The starting design is an antibody Fv modelled against acetyl-coenzyme A synthetase from Peptococcaceae, possibly a single domain of the enzyme. All structures and binding outcomes here come from computation, not measurement.

Target: MGVCSLRAVQEEMGLIDGRQRDGIVVDRQFVSYFLIESALLEYPGVIEAGAVSDCVDRQDPAESQVLRIFLSLDDSVKVDFEALQEGVKEYIRRKFGFKGPIIVREREKLPMTRSGKIMRTILKEWS

Starting design: VH: QVQLQQPGAELVKPGASVKLSCKASGYNFTRHFMHWVKQRPGRGLEWIGRILARRGITAYNEKFKSKATLTVDKPSSTAYMALSSLTSADSAVYYCARLATSLYSSDGYWGQGTTLTVSS VL: QAVVTQESALTTSPGETVTLTCRSSTGAVTTMHVPNWVQEKPDHLFTGLIGGTSNRVPGVPARFSGSLIGDKAALTITGGQTEDEAIYFCALMFGLHWVFGGGTKLTVL

The two are predicted to dock like this:
């Protein structure tokens, strides 16, 4: 009944001692959510970006990762949001080599602290 | 209709600082980037930077990182650009603008520009 | 540092079609560069014409169209008019940063 997590994979890689870091694992390399979000901010029409992941197979966490992306968008891109979703997925796969499922959702605004940091726990609840 | 209002002129002395304003109306100020652009006489346009009004998140042309500071005042729908340590090289017309930042945007609204003169 | 290059000057006549181009030193211009076109008329009057490669700004006459032609962004004026005499700038997006071309002075004789 346990929850799938990347903690053990990250410990094996020497990235952490205990608490899981905020990111995904691609080909035995750690990719932070911050790097993913920074790349997304360079994509045309993206105003804000938030990334979280989970995994669905406790016996194969690294190979069962699902990347979840939440975007605040320029109003004009909503005319063809499906095309934007596919473009963003391709962009992320090319930039980071991630092969698992990528889920892209639009939100009016993203949950942030007063200092402008993404509130990850809220993003995870949206998943 | 989208309107971007700028003061017509500013006269300042070398070494001083100035804060140029751009009052926006006719759209949701908090959901759009505001861009700032420099034009010197007989020269092209230089992109200075942009700011997302909702969060004050900025990106700058490296040339202007130590010269310009972009801010917003959300209640008044006003964007600001502060220019520091002014020299004669800073004499120019400065525009605020909305640029299309997506594949589908028909954006392209410009202020009338503020002529900044830095003179002894 | 990307350099964006435009024709320095072009001449056309009323009723003729003219195409202005916008090239990037980094390679082919694509829709990911989000080409914008802006017109400058006397007294520093700037009017946006085209955004996102081909999207006409509301109120811009239909004779102005934007496209990609080969490796360049293009602004085409179909059936040009004497009031189209102006300087035309393109702007391209490179990541978070923008670069303007040097501008094309269009003369309508």
């Amino acid at each position: 009944m346990g929850v799938c997590s990347l903690r053990a994979v990250q410990e094996e890689m020497g990235l952490i001692d205990g608490r899981q870091r905020d990111g995904i694992v691609v080909d035995r390399q750690f990719v932070s959510y911050f790097l993913i979000e920074s790349a997304l901010l360079e994509y045309p029409g993206v105003i804000e970006a938030g990334a979280v992941s989970d995994c669905v197979d406790r016996q194969d966490p690294a190979e069962s990762q699902v990347l979840r992306i939440f975007l605040s968008l320029d109003d004009s891109v909503k005319v063809d949001f499906e095309a934007l979703q596919e473009g963003v997925k391709e962009y992320i796969r090319r930039k980071f080599g991630f092969k698992g499922p990528i889920i892209v959702r639009e939100r009016e605004k993203l949950p942030m602290t007063r200092s402008g940091k993404i509130m990850r726990t809220i993003l995870k609840e949206w998943s | 209709q989208v309107q971007l209002q700028q003061p017509g002129a500013e006269l300042v002395k070398p070494g001083a600082s100035v804060k140029l304003s751009c009052k926006a109306s006719g759209y949701n100020f908090t959901r759009h980037f505001m861009h700032w652009v420099k034009q010197r006489p007989g020269r092209g346009l230089e992109w200075i930077g942009r700011i997302l009004a909702r969060r004050g998140i900025t990106a700058y042309n490296e040339k202007f990182k130590s010269k310009a500071t972009l801010t917003v005042d959300k209640p008044s729908s006003t964007a600001y650009m502060a220019l520091s340590s002014l020299t004669s090289a800073d004499s120019a017309v400065y525009y605020c603008a909305r640029l299309a930042t997506s594949l589908y945007s028909s954006d392209g609204y410009w202020g009338q520009g503020t002529t900044l003169t830095v003179s002894s | 540092q990307a350099v964006v290059t435009q024709e320095s000057a072009l001449t056309t006549s009323p009723g003729e079609t003219v195409t202005l181009t916008c090239r990037s030193s980094t390679g082919a211009v694509t829709t990911m560069h989000v080409p914008n076109w802006v017109q400058e008329k006397p007294d520093h009057l700037f009017t946006g014409l085209i955004g996102g490669t081909s999207n006409r700004v509301p109120g811009v006459p239909a004779r102005f169209s934007g496209s990609l032609i080969g490796d360049k962004a293009a602004l085409t004026i179909t059936g040009g008019q004497t009031e189209d005499e102006a300087i035309y700038f393109c702007a391209l997006m490179f990541g978070l940063h923008w670069v303007f071309g040097g501008g094309t002075k269009l003369t309508v004789l």

Residues are numbered sequentially along each chain, and binder residues are labelled VH or VL. VH Arg31 forms a salt bridge with target Asp75, while VH Arg54 and Arg55 pair with target Glu48. VH Phe33 and Leu52 rest against target Ile47, and CDR-H3 meets the target at Gly45 and from Asp74 to Asp80. VL Met32, Val34 and Met93 gather around target Pro44, with VL Leu96 beside target Glu42.

The first trial is VL Val57Ala. If you make this substitution, predicted binding stays put. Neither side chain at this CDR-L2 position keeps a steady contact with the target, which probably explains the indifference. Elsewhere, VH Arg54 gains hydrogen bonds to target Ser72 and the Glu108 backbone, and VH Leu103 meets target Pro44, without apparent benefit. The starting design remains the running best.

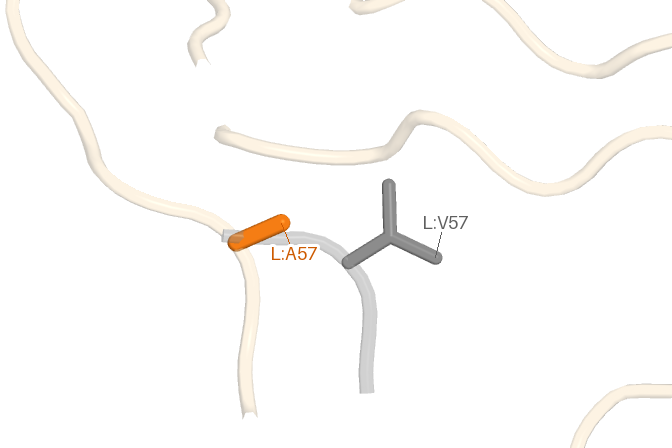
VL Val57Ala has no target residue close enough to draw; close-ups show old side chains gray, new ones orange and target residues blue. Each close-up shows one of several predicted models, with close polar atoms joined by dashes; the text goes by what most predictions agree on, which may be fewer bonds.

With VL Leu96Gly in place, predicted binding falls. The CDR-L3 leucine lies against target Glu42, on a helix, and the variant has no reliable pose. Glycine removes the side chain and loosens the backbone, either of which could be costly. Leucine stays.

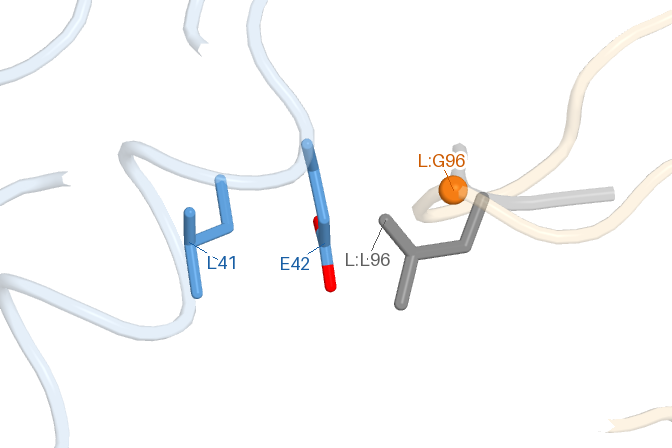
VL Leu96Gly is shown with target Leu41 and Glu42.

It seems that VL Met93Thr is unfavorable to predicted binding. This CDR-L3 methionine leans on target Pro44, but the threonine variant cannot be placed with confidence. A short, polar, branched side chain may be unable to reach and cover the proline ring, so methionine is kept.

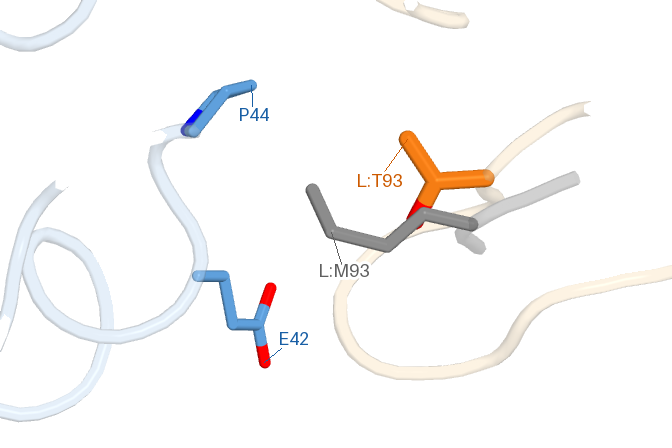
VL Met93Thr is shown with target Glu42 and Pro44.

If you make VH Ile57Gln and VH Ser102Trp together, predicted binding goes up sharply. In CDR-H2, the isoleucine has no steady contact, whereas glutamine hydrogen-bonds to target Glu48. In CDR-H3, serine offers a hydrogen bond to target Ser76. Tryptophan instead spreads across target Pro44, Ser76, Val77, Asp80 and Leu84 and hydrogen-bonds to Asp80, while VH Tyr104 loses touch with Val77.

An indole suits such a patch, since it can cover nonpolar surface and donate a hydrogen bond to a carboxylate. Still, neither substitution is tested alone, so they share the credit. The extra VH Arg54 and Leu103 contacts from the first trial also reappear. Both substitutions enter the running best.

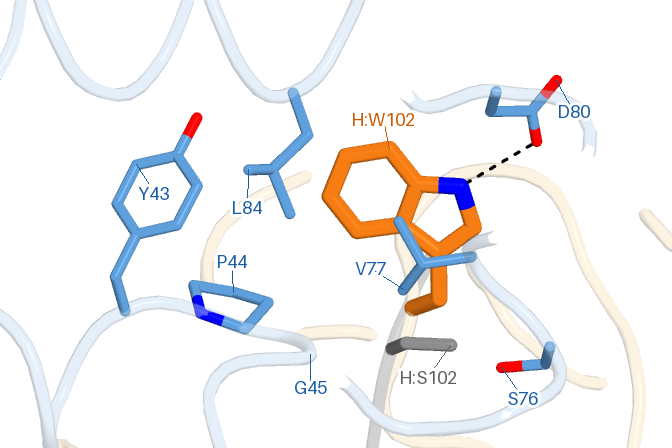
VH Ser102Trp is shown with target residues including Pro44, Ser76, Val77, Asp80 and Leu84.

With VH Phe33Arg in place, predicted binding falls steeply. The CDR-H1 phenylalanine sits against target Ile47, a hydrophobic strand residue, and no dependable pose emerges with arginine. A charged group is probably a poor partner for this greasy spot, even with acidic residues in the area. Phenylalanine stays.

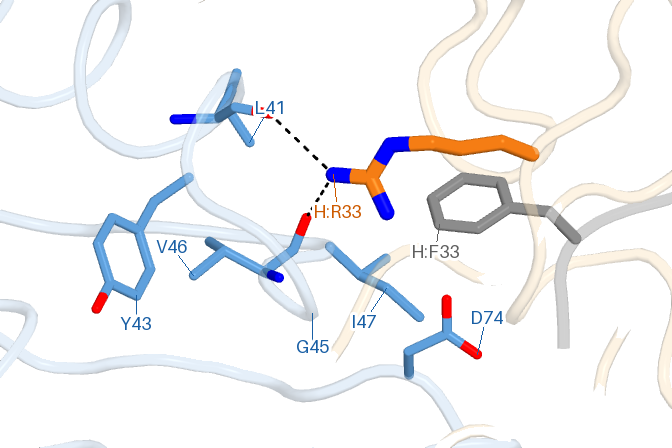
VH Phe33Arg is shown with target residues including Val46, Ile47 and Asp74.

It seems that VH Arg55Ile, when placed in the running best, is highly unfavorable to predicted binding. This CDR-H2 arginine forms a salt bridge with target Glu48, hydrogen-bonds to the Leu110 backbone, and lies along Lys109 and Met112. The variant's pose is uncertain, but isoleucine can supply neither polar interaction and has less reach, which may explain the loss. Arginine is retained.

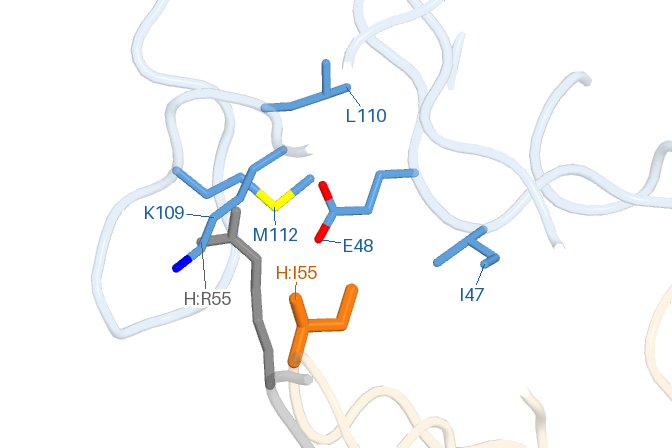
VH Arg55Ile is overlaid on the earlier design's pose, with target Ile47, Glu48, Lys109, Leu110 and Met112.

If you make VH Phe33Asp, predicted binding goes down a long way. The ring that covers target Ile47 is gone, and again the complex cannot be modelled reliably. Since both charges fare badly here, the likely common cause is the loss of a large nonpolar partner for the isoleucine. The running best is unchanged.

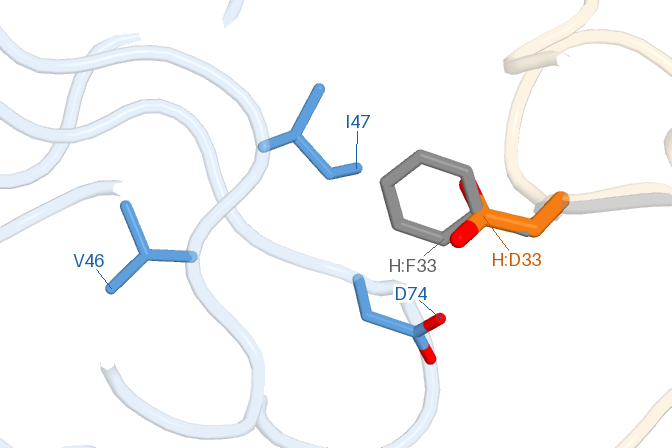
VH Phe33Asp is overlaid on the earlier design's pose, with target Val46, Ile47 and Asp74.

With VH Trp102Phe and VL Val34Ile in place, predicted binding falls markedly. Both original residues touch target Pro44, and the variant has no trustworthy pose. Phenylalanine is smaller than tryptophan and cannot hydrogen-bond to target Asp80, while isoleucine adds bulk in CDR-L1 that might crowd the proline. Either could be responsible, and neither is kept.

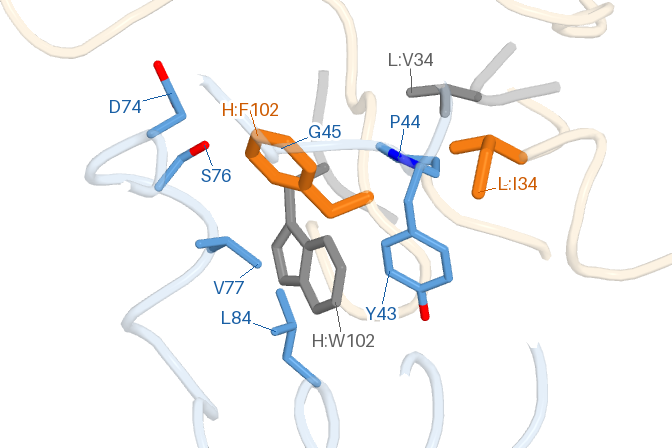
VH Trp102Phe and VL Val34Ile are shown with target residues including Pro44, Ser76, Val77 and Leu84.

It seems that VH Arg31Tyr is very unfavorable to predicted binding. In the running best, this CDR-H1 arginine lies against target Asp75, forms a salt bridge with it, and hydrogen-bonds to the Leu73 backbone. The tyrosine variant finds no convincing placement. With target Glu106 and Glu108 also nearby, the site probably favors a flexible, positive side chain, and arginine stays.

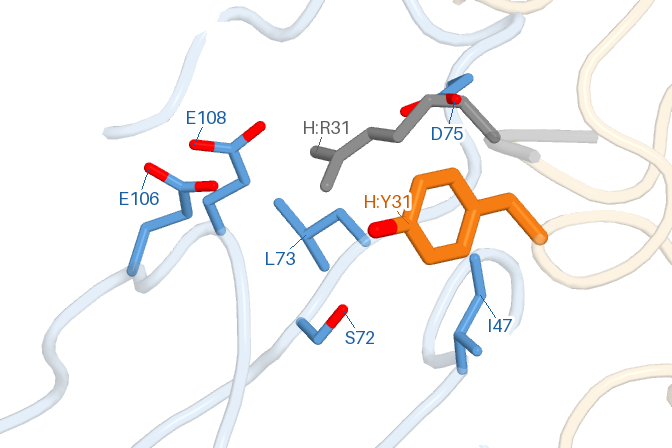
VH Arg31Tyr is shown with target residues including Leu73, Asp75, Glu106 and Glu108.

If you make VH Asn28Tyr and VH Gln57Asn together, predicted binding goes down substantially. The original asparagine only grazes target Asp75, and the glutamine hydrogen-bonds to target Glu48. The shorter amide at VH position 57 might fall short of its partner, or the tyrosine might be too bulky. With two substitutions and no reliable pose, the cause stays open, and both are dropped.

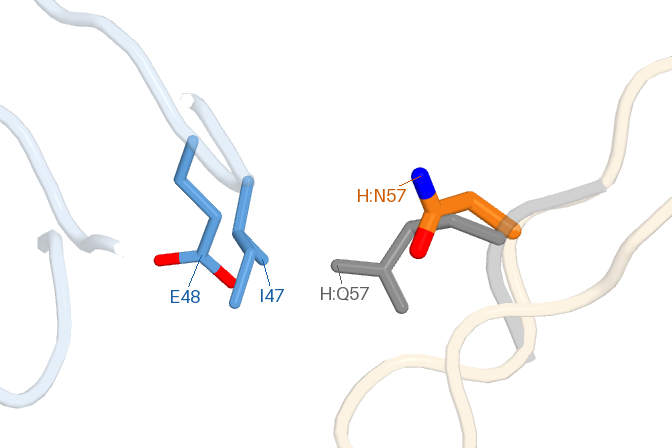
VH Gln57Asn is overlaid on the earlier design's pose, with target Ile47 and Glu48.

With VH Thr101Asn in place, predicted binding rises. Both versions of this CDR-H3 residue make a backbone-to-backbone hydrogen bond with target Gly45, but threonine's hydrogen bond to target Asp74 is lost. The contacts therefore do not explain the gain, though they show that losing a hydrogen bond need not hurt. Asparagine joins the running best.

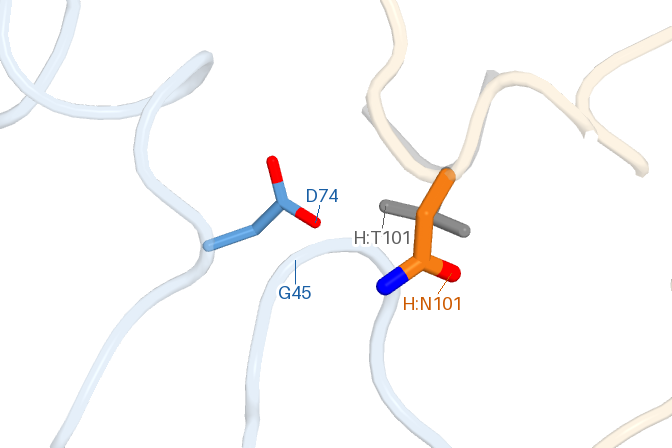
VH Thr101Asn is shown with target Gly45 and Asp74.

It seems that VL Gly95Lys is strongly unfavorable to predicted binding. The CDR-L3 glycine just brushes target Glu42, so a lysine might look like an easy salt bridge, yet the variant yields no credible pose. The loop may need glycine's backbone freedom or lack room for a side chain. Glycine is kept.

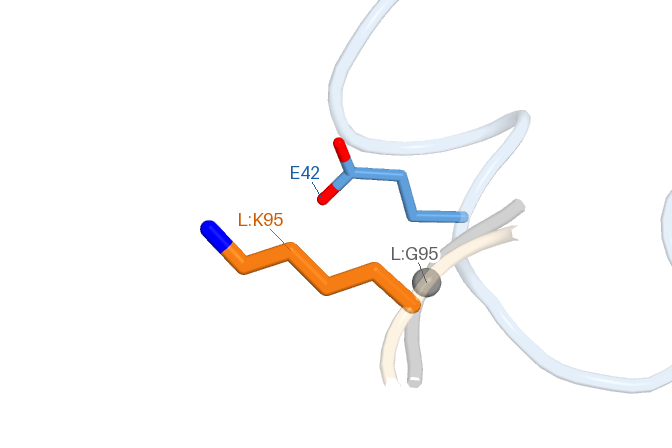
VL Gly95Lys is shown with target Glu42.

If you make VH His32Ser, predicted binding goes up. Histidine and serine alike hardly touch target Asp74 and Asp75, and the differences appear among their CDR-H1 neighbors. VH Asn28 now settles against target Asp75. VH Arg31 gives up its salt bridge and packing with Asp75, gaining a backbone-to-backbone hydrogen bond to it and a salt bridge with target Glu106. The smaller residue may let the loop seat itself better. Serine is carried forward.

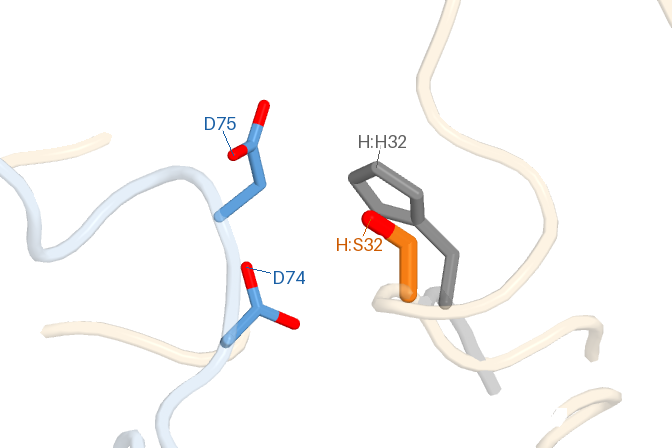
VH His32Ser is shown with target Asp74 and Asp75.

With VH Leu103Tyr and VH Tyr104Asp in place, predicted binding falls heavily. In CDR-H3, the leucine contacts target Pro44 and the tyrosine rests on target Asp80. The variant's placement is doubtful. Aspartate could be repelled by Asp80, and the larger ring could crowd Pro44, but this trial cannot separate the two. Neither is adopted.

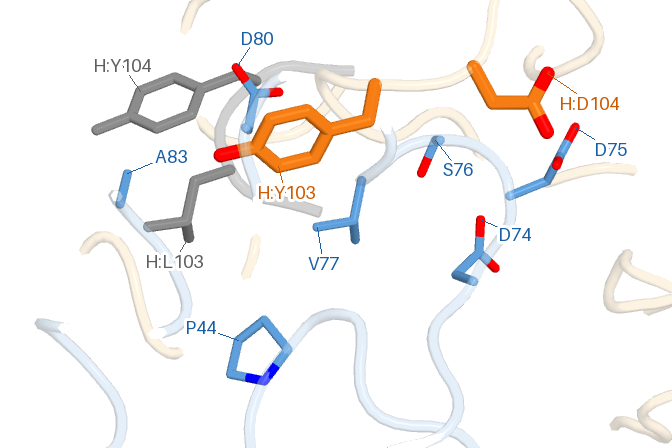
VH Leu103Tyr and Tyr104Asp are overlaid on the earlier design's pose, with target residues including Pro44, Val77 and Asp80.

It seems that VH Tyr104Leu, made alone, is unfavorable to predicted binding. Leucine loses the tyrosine's contact with target Asp80 and only skims Val79, and renewed packing of VH Arg31 on target Asp75 does not make up for it. The broad ring probably supplies a reach and surface that both leucine and aspartate lack. Tyrosine stays.

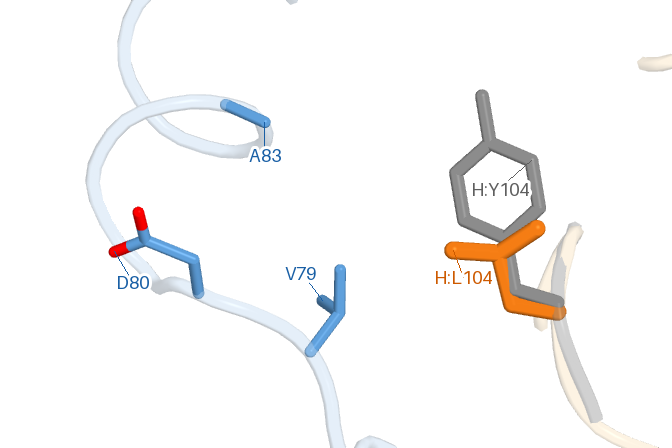
VH Tyr104Leu is shown with target Val79, Asp80 and Ala83.

If you make VH Arg54Asn, predicted binding stays about where it is. The CDR-H2 arginine forms salt bridges with target Glu48 and Glu108, hydrogen-bonds to Ser72 and the Glu108 backbone, and touches Lys109. Asparagine manages only a hydrogen bond to Glu48. Meanwhile, VH Arg55 packs against that glutamate, and VH Arg31 swaps its salt bridge with target Glu108 for a hydrogen bond to its backbone. These shifts may compensate, or the arginine's contacts may be worth less than they look. The running best keeps arginine.

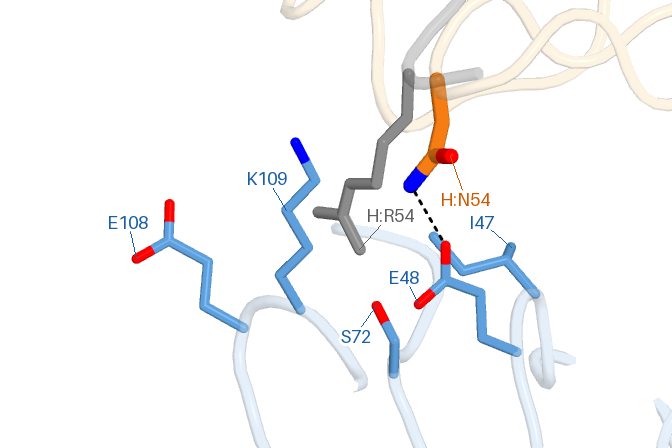
VH Arg54Asn is shown with target Ile47, Glu48, Ser72, Glu108 and Lys109.

The best design overall carries VH His32Ser, Ile57Gln, Thr101Asn and Ser102Trp, with VL unchanged. Its interface is modelled with confidence, and its predicted binding is far better than that of the start.

Final design: VH: QVQLQQPGAELVKPGASVKLSCKASGYNFTRSFMHWVKQRPGRGLEWIGRILARRGQTAYNEKFKSKATLTVDKPSSTAYMALSSLTSADSAVYYCARLANWLYSSDGYWGQGTTLTVSS VL: QAVVTQESALTTSPGETVTLTCRSSTGAVTTMHVPNWVQEKPDHLFTGLIGGTSNRVPGVPARFSGSLIGDKAALTITGGQTEDEAIYFCALMFGLHWVFGGGTKLTVL

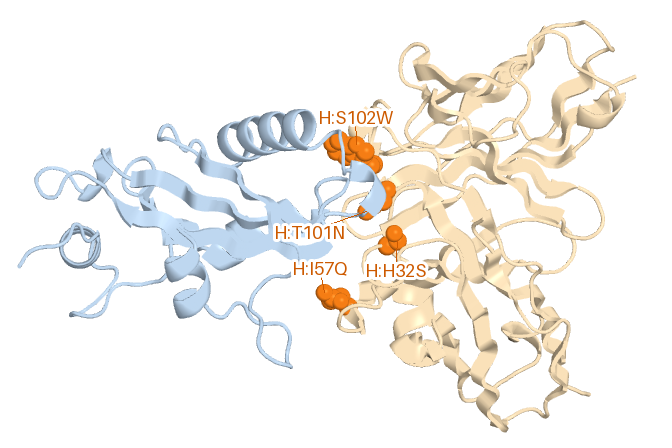
The whole final complex is shown with the target pale blue, the binder pale orange and side chains that differ from the start as orange spheres.

Against this target, the predictions favor nonpolar cover for Pro44 and Ile47, flanked by positive or hydrogen-bonding partners for the acidic residues. VH Phe33 suits target Ile47, VL Met93 suits Pro44, and VL Leu96 lies against Leu41 and Glu42. VH Trp102 spans target Pro44, Val77, Asp80 and Leu84, with VH Tyr104 adding another ring at Asp80. Arginine is preferred at VH 31, facing target Glu106 and Glu108, and at VH 55, facing Glu48. VH Gln57 also bonds to Glu48, though its benefit is seen only together with VH Trp102. Serine at VH 32 and asparagine at VH 101 each help, while VH 54 tolerates asparagine and VL 57 tolerates alanine.

The predictions weigh against charge at VH 33, swapping the VH 31 or 55 arginine for the uncharged residues tried, shortening VL 93, VL 96 or VH 104, and putting lysine in place of VL Gly95.